A protein surface that offers an open strand edge beside a helix poses a double chemical problem. A binder must satisfy the backbone hydrogen bonds of the strand while fitting its side chains to the mixed polar and nonpolar surface alongside. The target here was D-ribose pyranase from Alphaproteobacteria, and the binder was an 81-residue miniprotein.

Target sequence: MQYGADNRIINGTIAAALATLHHGEVIFIADAGGVIASSVQVPIVDLGIAPGLVSIEQLLPLLRDNGDIERAIVAEPMEAQSPQKYKFVVDTFGKERVTTVPYRPSMYAIRNASKLIIRTGDYSVHGNVALVGGYASADVKFIRNTEVGDIRILPD

Starting binder sequence: MLIIVQLDIEMPKSKQERYLRKLRKLKREVKRKFGKALFMDIFVEGDKVNVVIILSRDELLKALNESIKEVKREAEKVRSS

All structures and binding effects described here were computed, and would need experiments to confirm them.

In the starting model, L2, I4 and Q6 of the binder's first strand paired with the target backbone from D139 to N145. Its second and third strands laid F39, F43, V52 and I54 against the target helix spanning P105 to A113. Each step made several replacements in the binder and was compared with the parent sequence, the best design up to that point.

## Step 1: I4V and F43Y

Per the model, I4V with F43Y probably impaired recognition of the target severely. In the parent sequence, binder I4 lay against target I110 and F142, while binder F43 covered target P105, Y108 and A109. The variant could not be placed reliably. Valine is one carbon smaller and may have underfilled a nonpolar site, but this step did not separate the replacements.

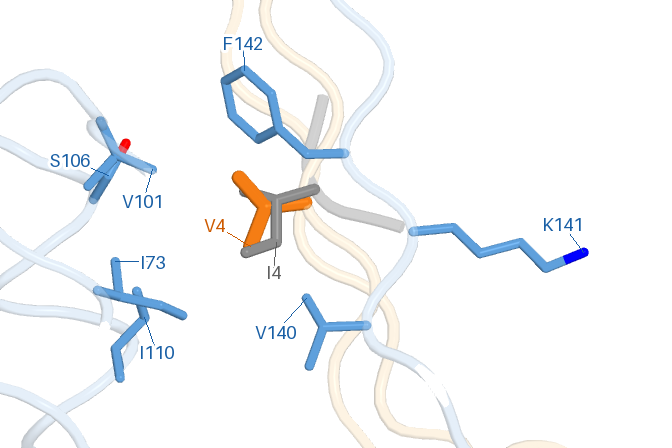
Binder I4V near target S106, I110 and F142, with the old side chain gray, the new one orange and target residues blue. Dashes in these pictures mark polar contacts in a single prediction; a bond that most other predictions lack is treated as absent in the text.

## Step 2: D8W and K62Q

From what the model said, D8W with K62Q likely diminished binding greatly. Binder D8, on the first strand, had formed a salt bridge with target R144, whereas K62, on the binder's second helix, only grazed target H22. No dependable complex emerged. Exchanging a carboxylate for a bulky, neutral indole was a plausible cause.

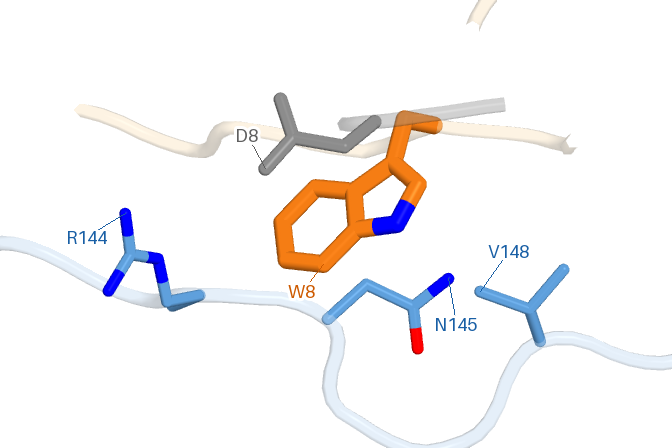
Binder D8W beside target R144, N145 and V148.

## Step 3: F43Y and N50Y

After F43Y and N50Y, the predicted affinity for the target was about the same, and the parent sequence was retained. Binder Y43 preserved the ring's packing and added hydrogen bonds to target N112 and the A109 backbone. On the third strand, Y50 met target P105 as asparagine had. Packing lost at binder L2 and I3 may have offset the gains. Tolerance of Y43 here pointed to I4V as the likelier problem in step 1.

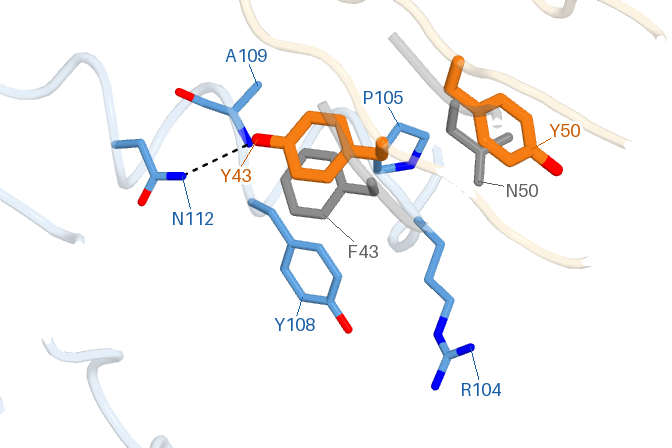
Binder F43Y and N50Y with target P105, Y108, A109 and N112.

## Step 4: K22L and L61P

Per the model, K22L with L61P probably enhanced recognition of the target, and the variant became the parent sequence. These positions, in the binder's first and second helices, made no lasting target contact before or after. Elsewhere, the backbone of binder M1 gained a hydrogen bond to target H23, while binder L2 and I3 lost some packing. The contacts did not clearly explain the improvement.

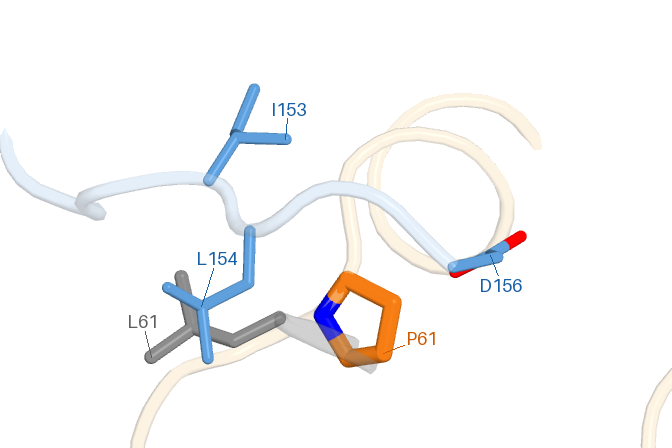
Binder L61P near target I153, L154 and D156, with the old binder laid onto the new pose.

## Step 5: L2V, F39M and I54W

From what the model said, L2V, F39M and I54W together likely diminished binding. Binder V2 kept its strand pairing but traded target V132 for G24. Binder F39 had spanned target A109, N112 and A113, of which methionine reached only A113. Binder W54 retained target I110 but exchanged A109 for V26. Thinner coverage of the target helix may have accounted for the decline.

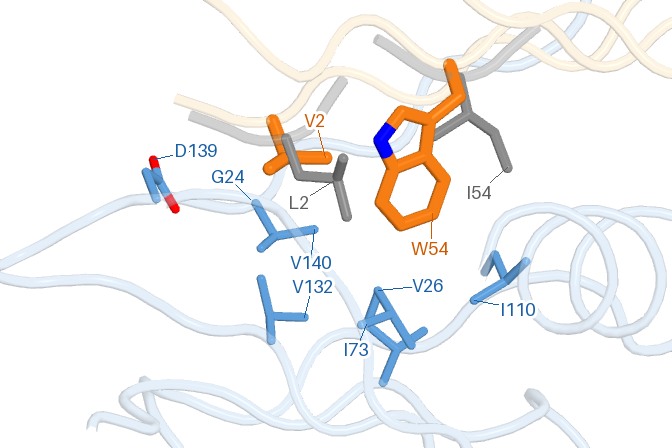
Binder L2V and I54W among target G24, V26, I110, V132 and V140.

## Step 6: I4D, D8Y and N50V

After I4D, D8Y and N50V, the predicted affinity was much lower, and the binding geometry became uncertain. The original residues had engaged target I110 and F142, R144, and P105, respectively. Aspartate at binder position 4 would be costly to strip of water among nonpolar groups, and tyrosine at position 8 could not sustain the salt bridge. Either could have contributed.

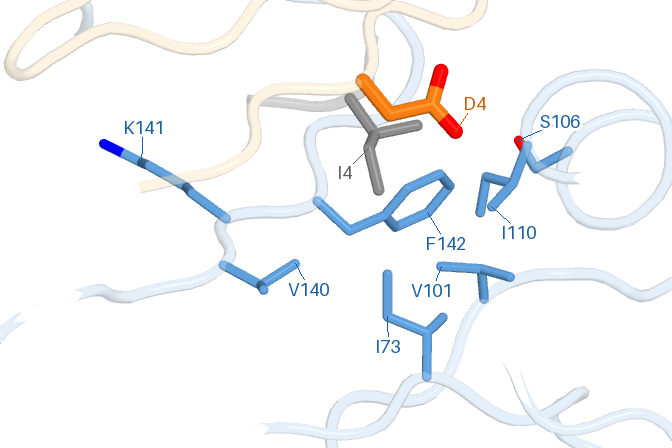
Binder I4D near target I110, V140 and F142, with the variant laid onto the earlier design's pose.

## Step 7: D8E, L60I and K62V

Per the model, D8E, L60I and K62V probably impaired recognition of the target severely. Yet binder E8 kept the salt bridge to target R144, adding a backbone hydrogen bond with N145 and packing against T146. In a binder loop, I60 rested on target I151 and I153, where leucine had made only glancing contact. Binder position 62 stayed out of the interface. These contacts left the large loss unexplained.

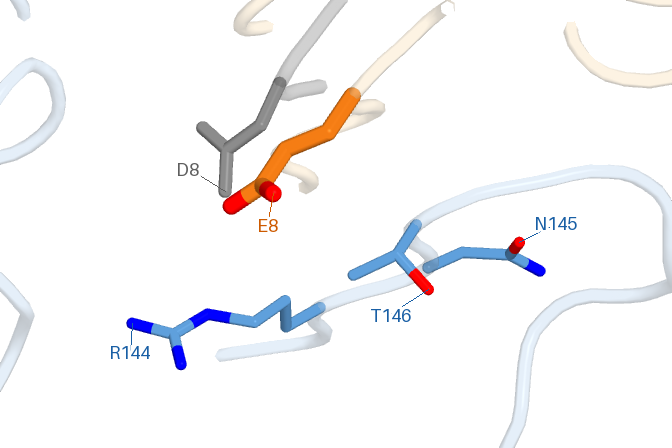
Binder D8E alongside target R144, N145 and T146.

## Step 8: K33R, N50Q and K62E

From what the model said, K33R, N50Q and K62E likely enhanced binding, and all were carried forward. Only binder position 50 steadily touched the target, at P105 both before and after. The longer glutamine may have fitted the proline ring better, although the helical replacements R33 and E62 could have acted through the binder's fold or charge. The hydrogen bond from binder M1 to target H23 disappeared, suggesting that it was dispensable.

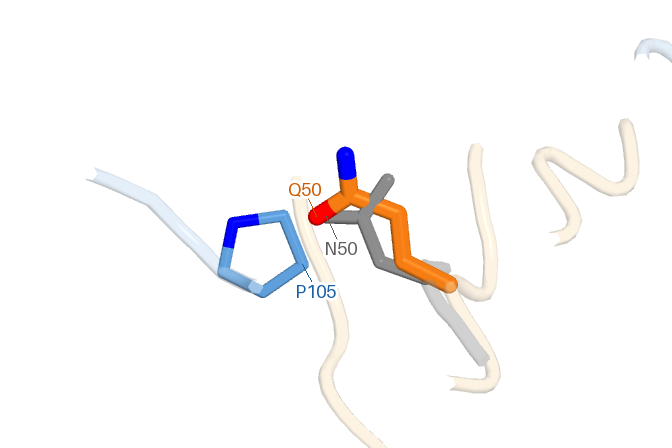
Binder N50Q next to target P105.

## Step 9: Q6M, E10D and R79E

After Q6M, E10D and R79E, the computed affinity fell sharply. Binder M6 preserved the strand pairing and the packing on target P105 and F142, and also reached R144, but it lacked glutamine's hydrogen bond to target S106. Binder positions 10 and 79 had no persistent contacts in either form. Depriving the serine hydroxyl of its partner may have cost more than the added packing repaid.

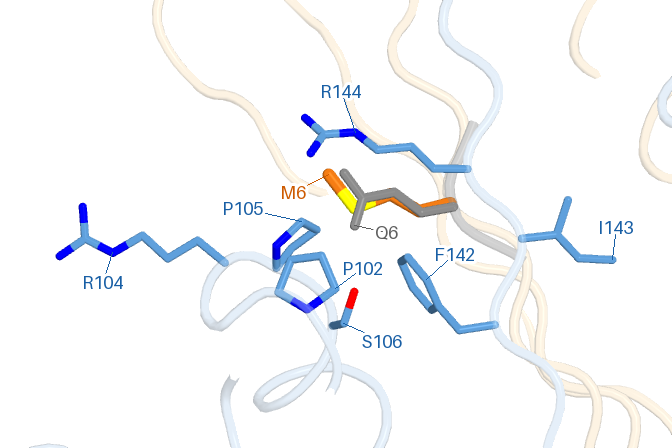
Binder Q6M with target P105, S106, F142 and R144.

## Step 10: M1Y, I54Y and S56N

Per the model, M1Y, I54Y and S56N probably weakened recognition of the target greatly. In the binder's loops, Y1 added contact with target I153, and N56 settled against target G24, which serine had only brushed. Binder Y54 reached target A113 and hydrogen-bonded to the G24 backbone, but gave up isoleucine's packing on A109 and I110. As with tryptophan earlier, a large ring seemed poorly suited to this position.

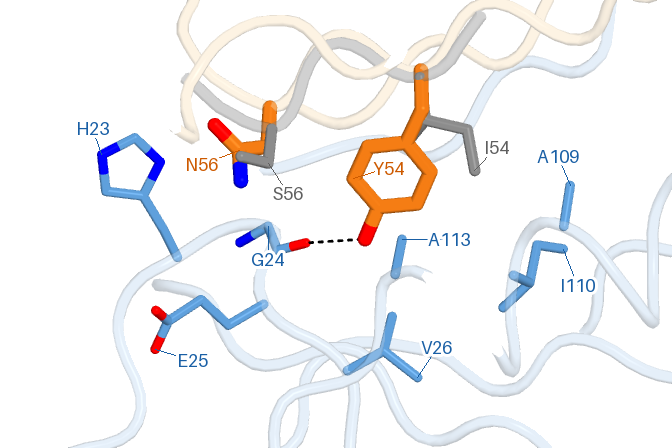
Binder I54Y and S56N near target G24, A109, I110 and A113.

## Step 11: Q6V, I9R and K72R

From what the model said, Q6V, I9R and K72R likely diminished binding by a wide margin, leaving no trustworthy arrangement of the chains. Binder Q6 had hydrogen-bonded to target S106, and K72, on the binder's second helix, to target N145. Binder I9 had made no regular contact. Valine's lack of a polar group offered an explanation consistent with step 9, though either arginine might also have interfered.

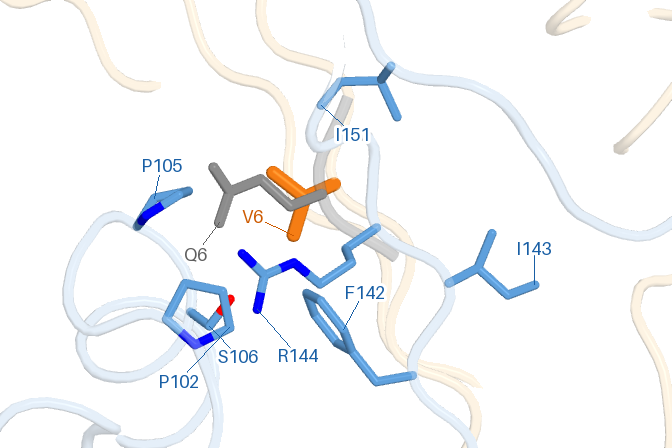
Binder Q6V amid target P105, S106, F142 and I143.

## Step 12: I4R, R57M and K69Y

After I4R, R57M and K69Y, the expected affinity was far lower, and the binder found no well-defined position. Binder R57, in a loop, had scarcely met target H22, and helical K69 had no stable target partner. Suspicion therefore fell on I4R, which put a long, charged side chain where isoleucine had fitted against target I110 and F142.

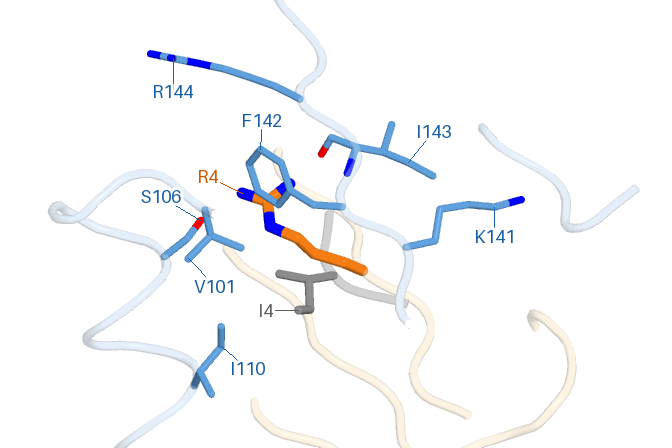
Binder I4R near target S106, I110 and F142, with the variant laid onto the earlier design's pose.

## Step 13: E10P, P61K and S67T

Per the model, E10P, P61K and S67T probably enhanced recognition of the target, giving a new parent sequence. None of the old residues had made sustained contact. Now P10, on the binder's first strand, lightly touched target E147, binder K61 grazed target P155, and helical T67 remained apart. Binder Q6 gained packing on target R144, as did binder S56 on target G24, while binder M1 left target D139. Removing a negative charge near target E147 may have helped, but no replacement was tested alone.

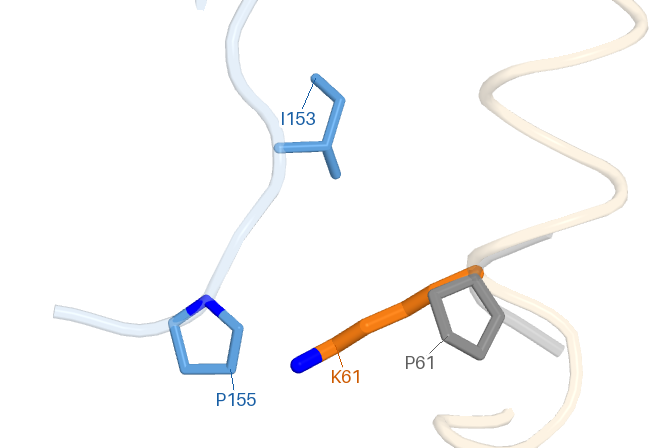
Binder P61K beside target I153 and P155.

## Step 14: L2F, Q6M and F43Y

From what the model said, L2F, Q6M and F43Y likely diminished binding greatly. Binder F2 extended leucine's contact with target V132 to G24, V26, I73 and V140, and binder Y43 bonded to the backbone of target A109. Binder M6 reached target P102 but again lost the hydrogen bond to S106. This recurrence strengthened the inference that extra packing could not substitute for the amide.

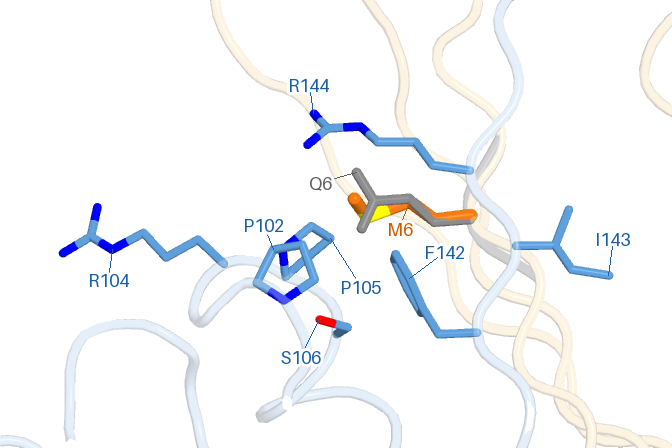
Binder Q6M among target P102, P105, S106 and F142.

## Step 15: Q6N and K72L

After Q6N and K72L, the modelled affinity was lower. The shorter amide of binder N6 still bonded to target S106 but no longer packed on P105 or R144. Binder L72 exchanged hydrogen bonds with target N145 and the E147 backbone for packing on V148, and the salt bridge from binder D8 to target R144 vanished. Keeping an amide may explain why the decline was milder than in variants bearing methionine or valine at position 6.

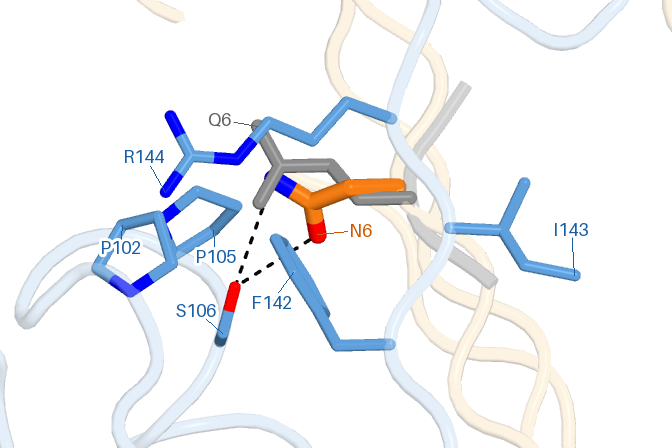
Binder Q6N with target P105, S106, F142 and R144.

## Step 16: L2F and I4K

Per the model, L2F with I4K probably impaired recognition of the target severely. Binder K4 left target I110 and F142 to hydrogen-bond with S106, and binder F2 spread onto the vacated residues. Both positions lost their backbone pairing with the target strand. The lysine's need for a polar partner may have pulled the strands apart, since F2 had paired normally in step 14.

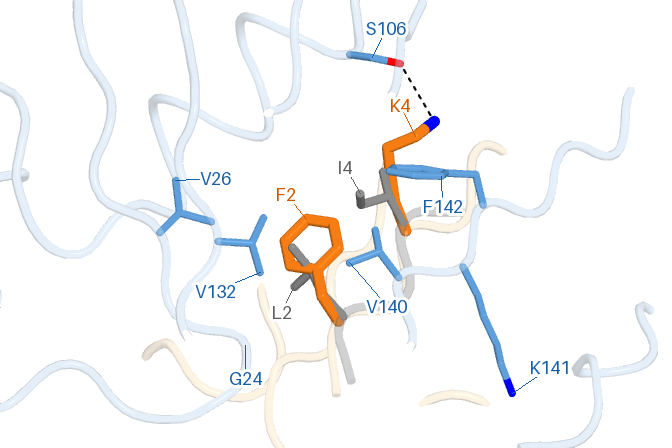
Binder L2F and I4K near target V26, S106, V132 and F142.

## The resulting design

The best design came from step 13 and was predicted to bind far better than the starting sequence. It carried E10P, K22L, K33R, N50Q, L61K (by way of proline), K62E and S67T.

Final binder sequence: MLIIVQLDIPMPKSKQERYLRLLRKLKREVKRRFGKALFMDIFVEGDKVQVVIILSRDELKEALNETIKEVKREAEKVRSS

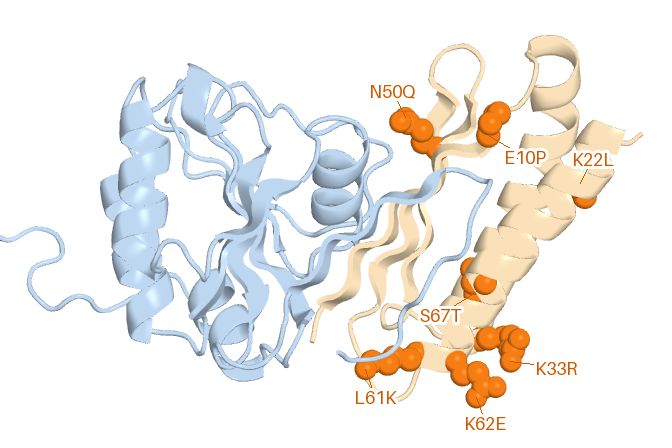
The whole final complex, with the target pale blue, the binder pale orange and side chains that differ from the start as orange spheres.

The predictions favored a binder whose first strand paired with the target through positions 2, 4, 6 and 8. That strand presented leucine to target V132, isoleucine to I110 and F142, a glutamine amide to S106, and aspartate to R144. Against the target helix, the preferred binder had aromatic rings at 39 and 43, with tyrosine apparently tolerated at 43, compact aliphatic residues at 52 and 54, and glutamine at 50. Binder K72 supplied hydrogen bonds to target N145 and E147.

Although the grouped replacements left individual effects uncertain, the predictions argued against a charged or smaller residue at binder position 4, loss or shortening of the amide at 6, and large rings at 8 or 54. Additional contacts alone were a poor guide. The predicted gains came from changes at the rim of the interface or away from it, with the central residues left in place.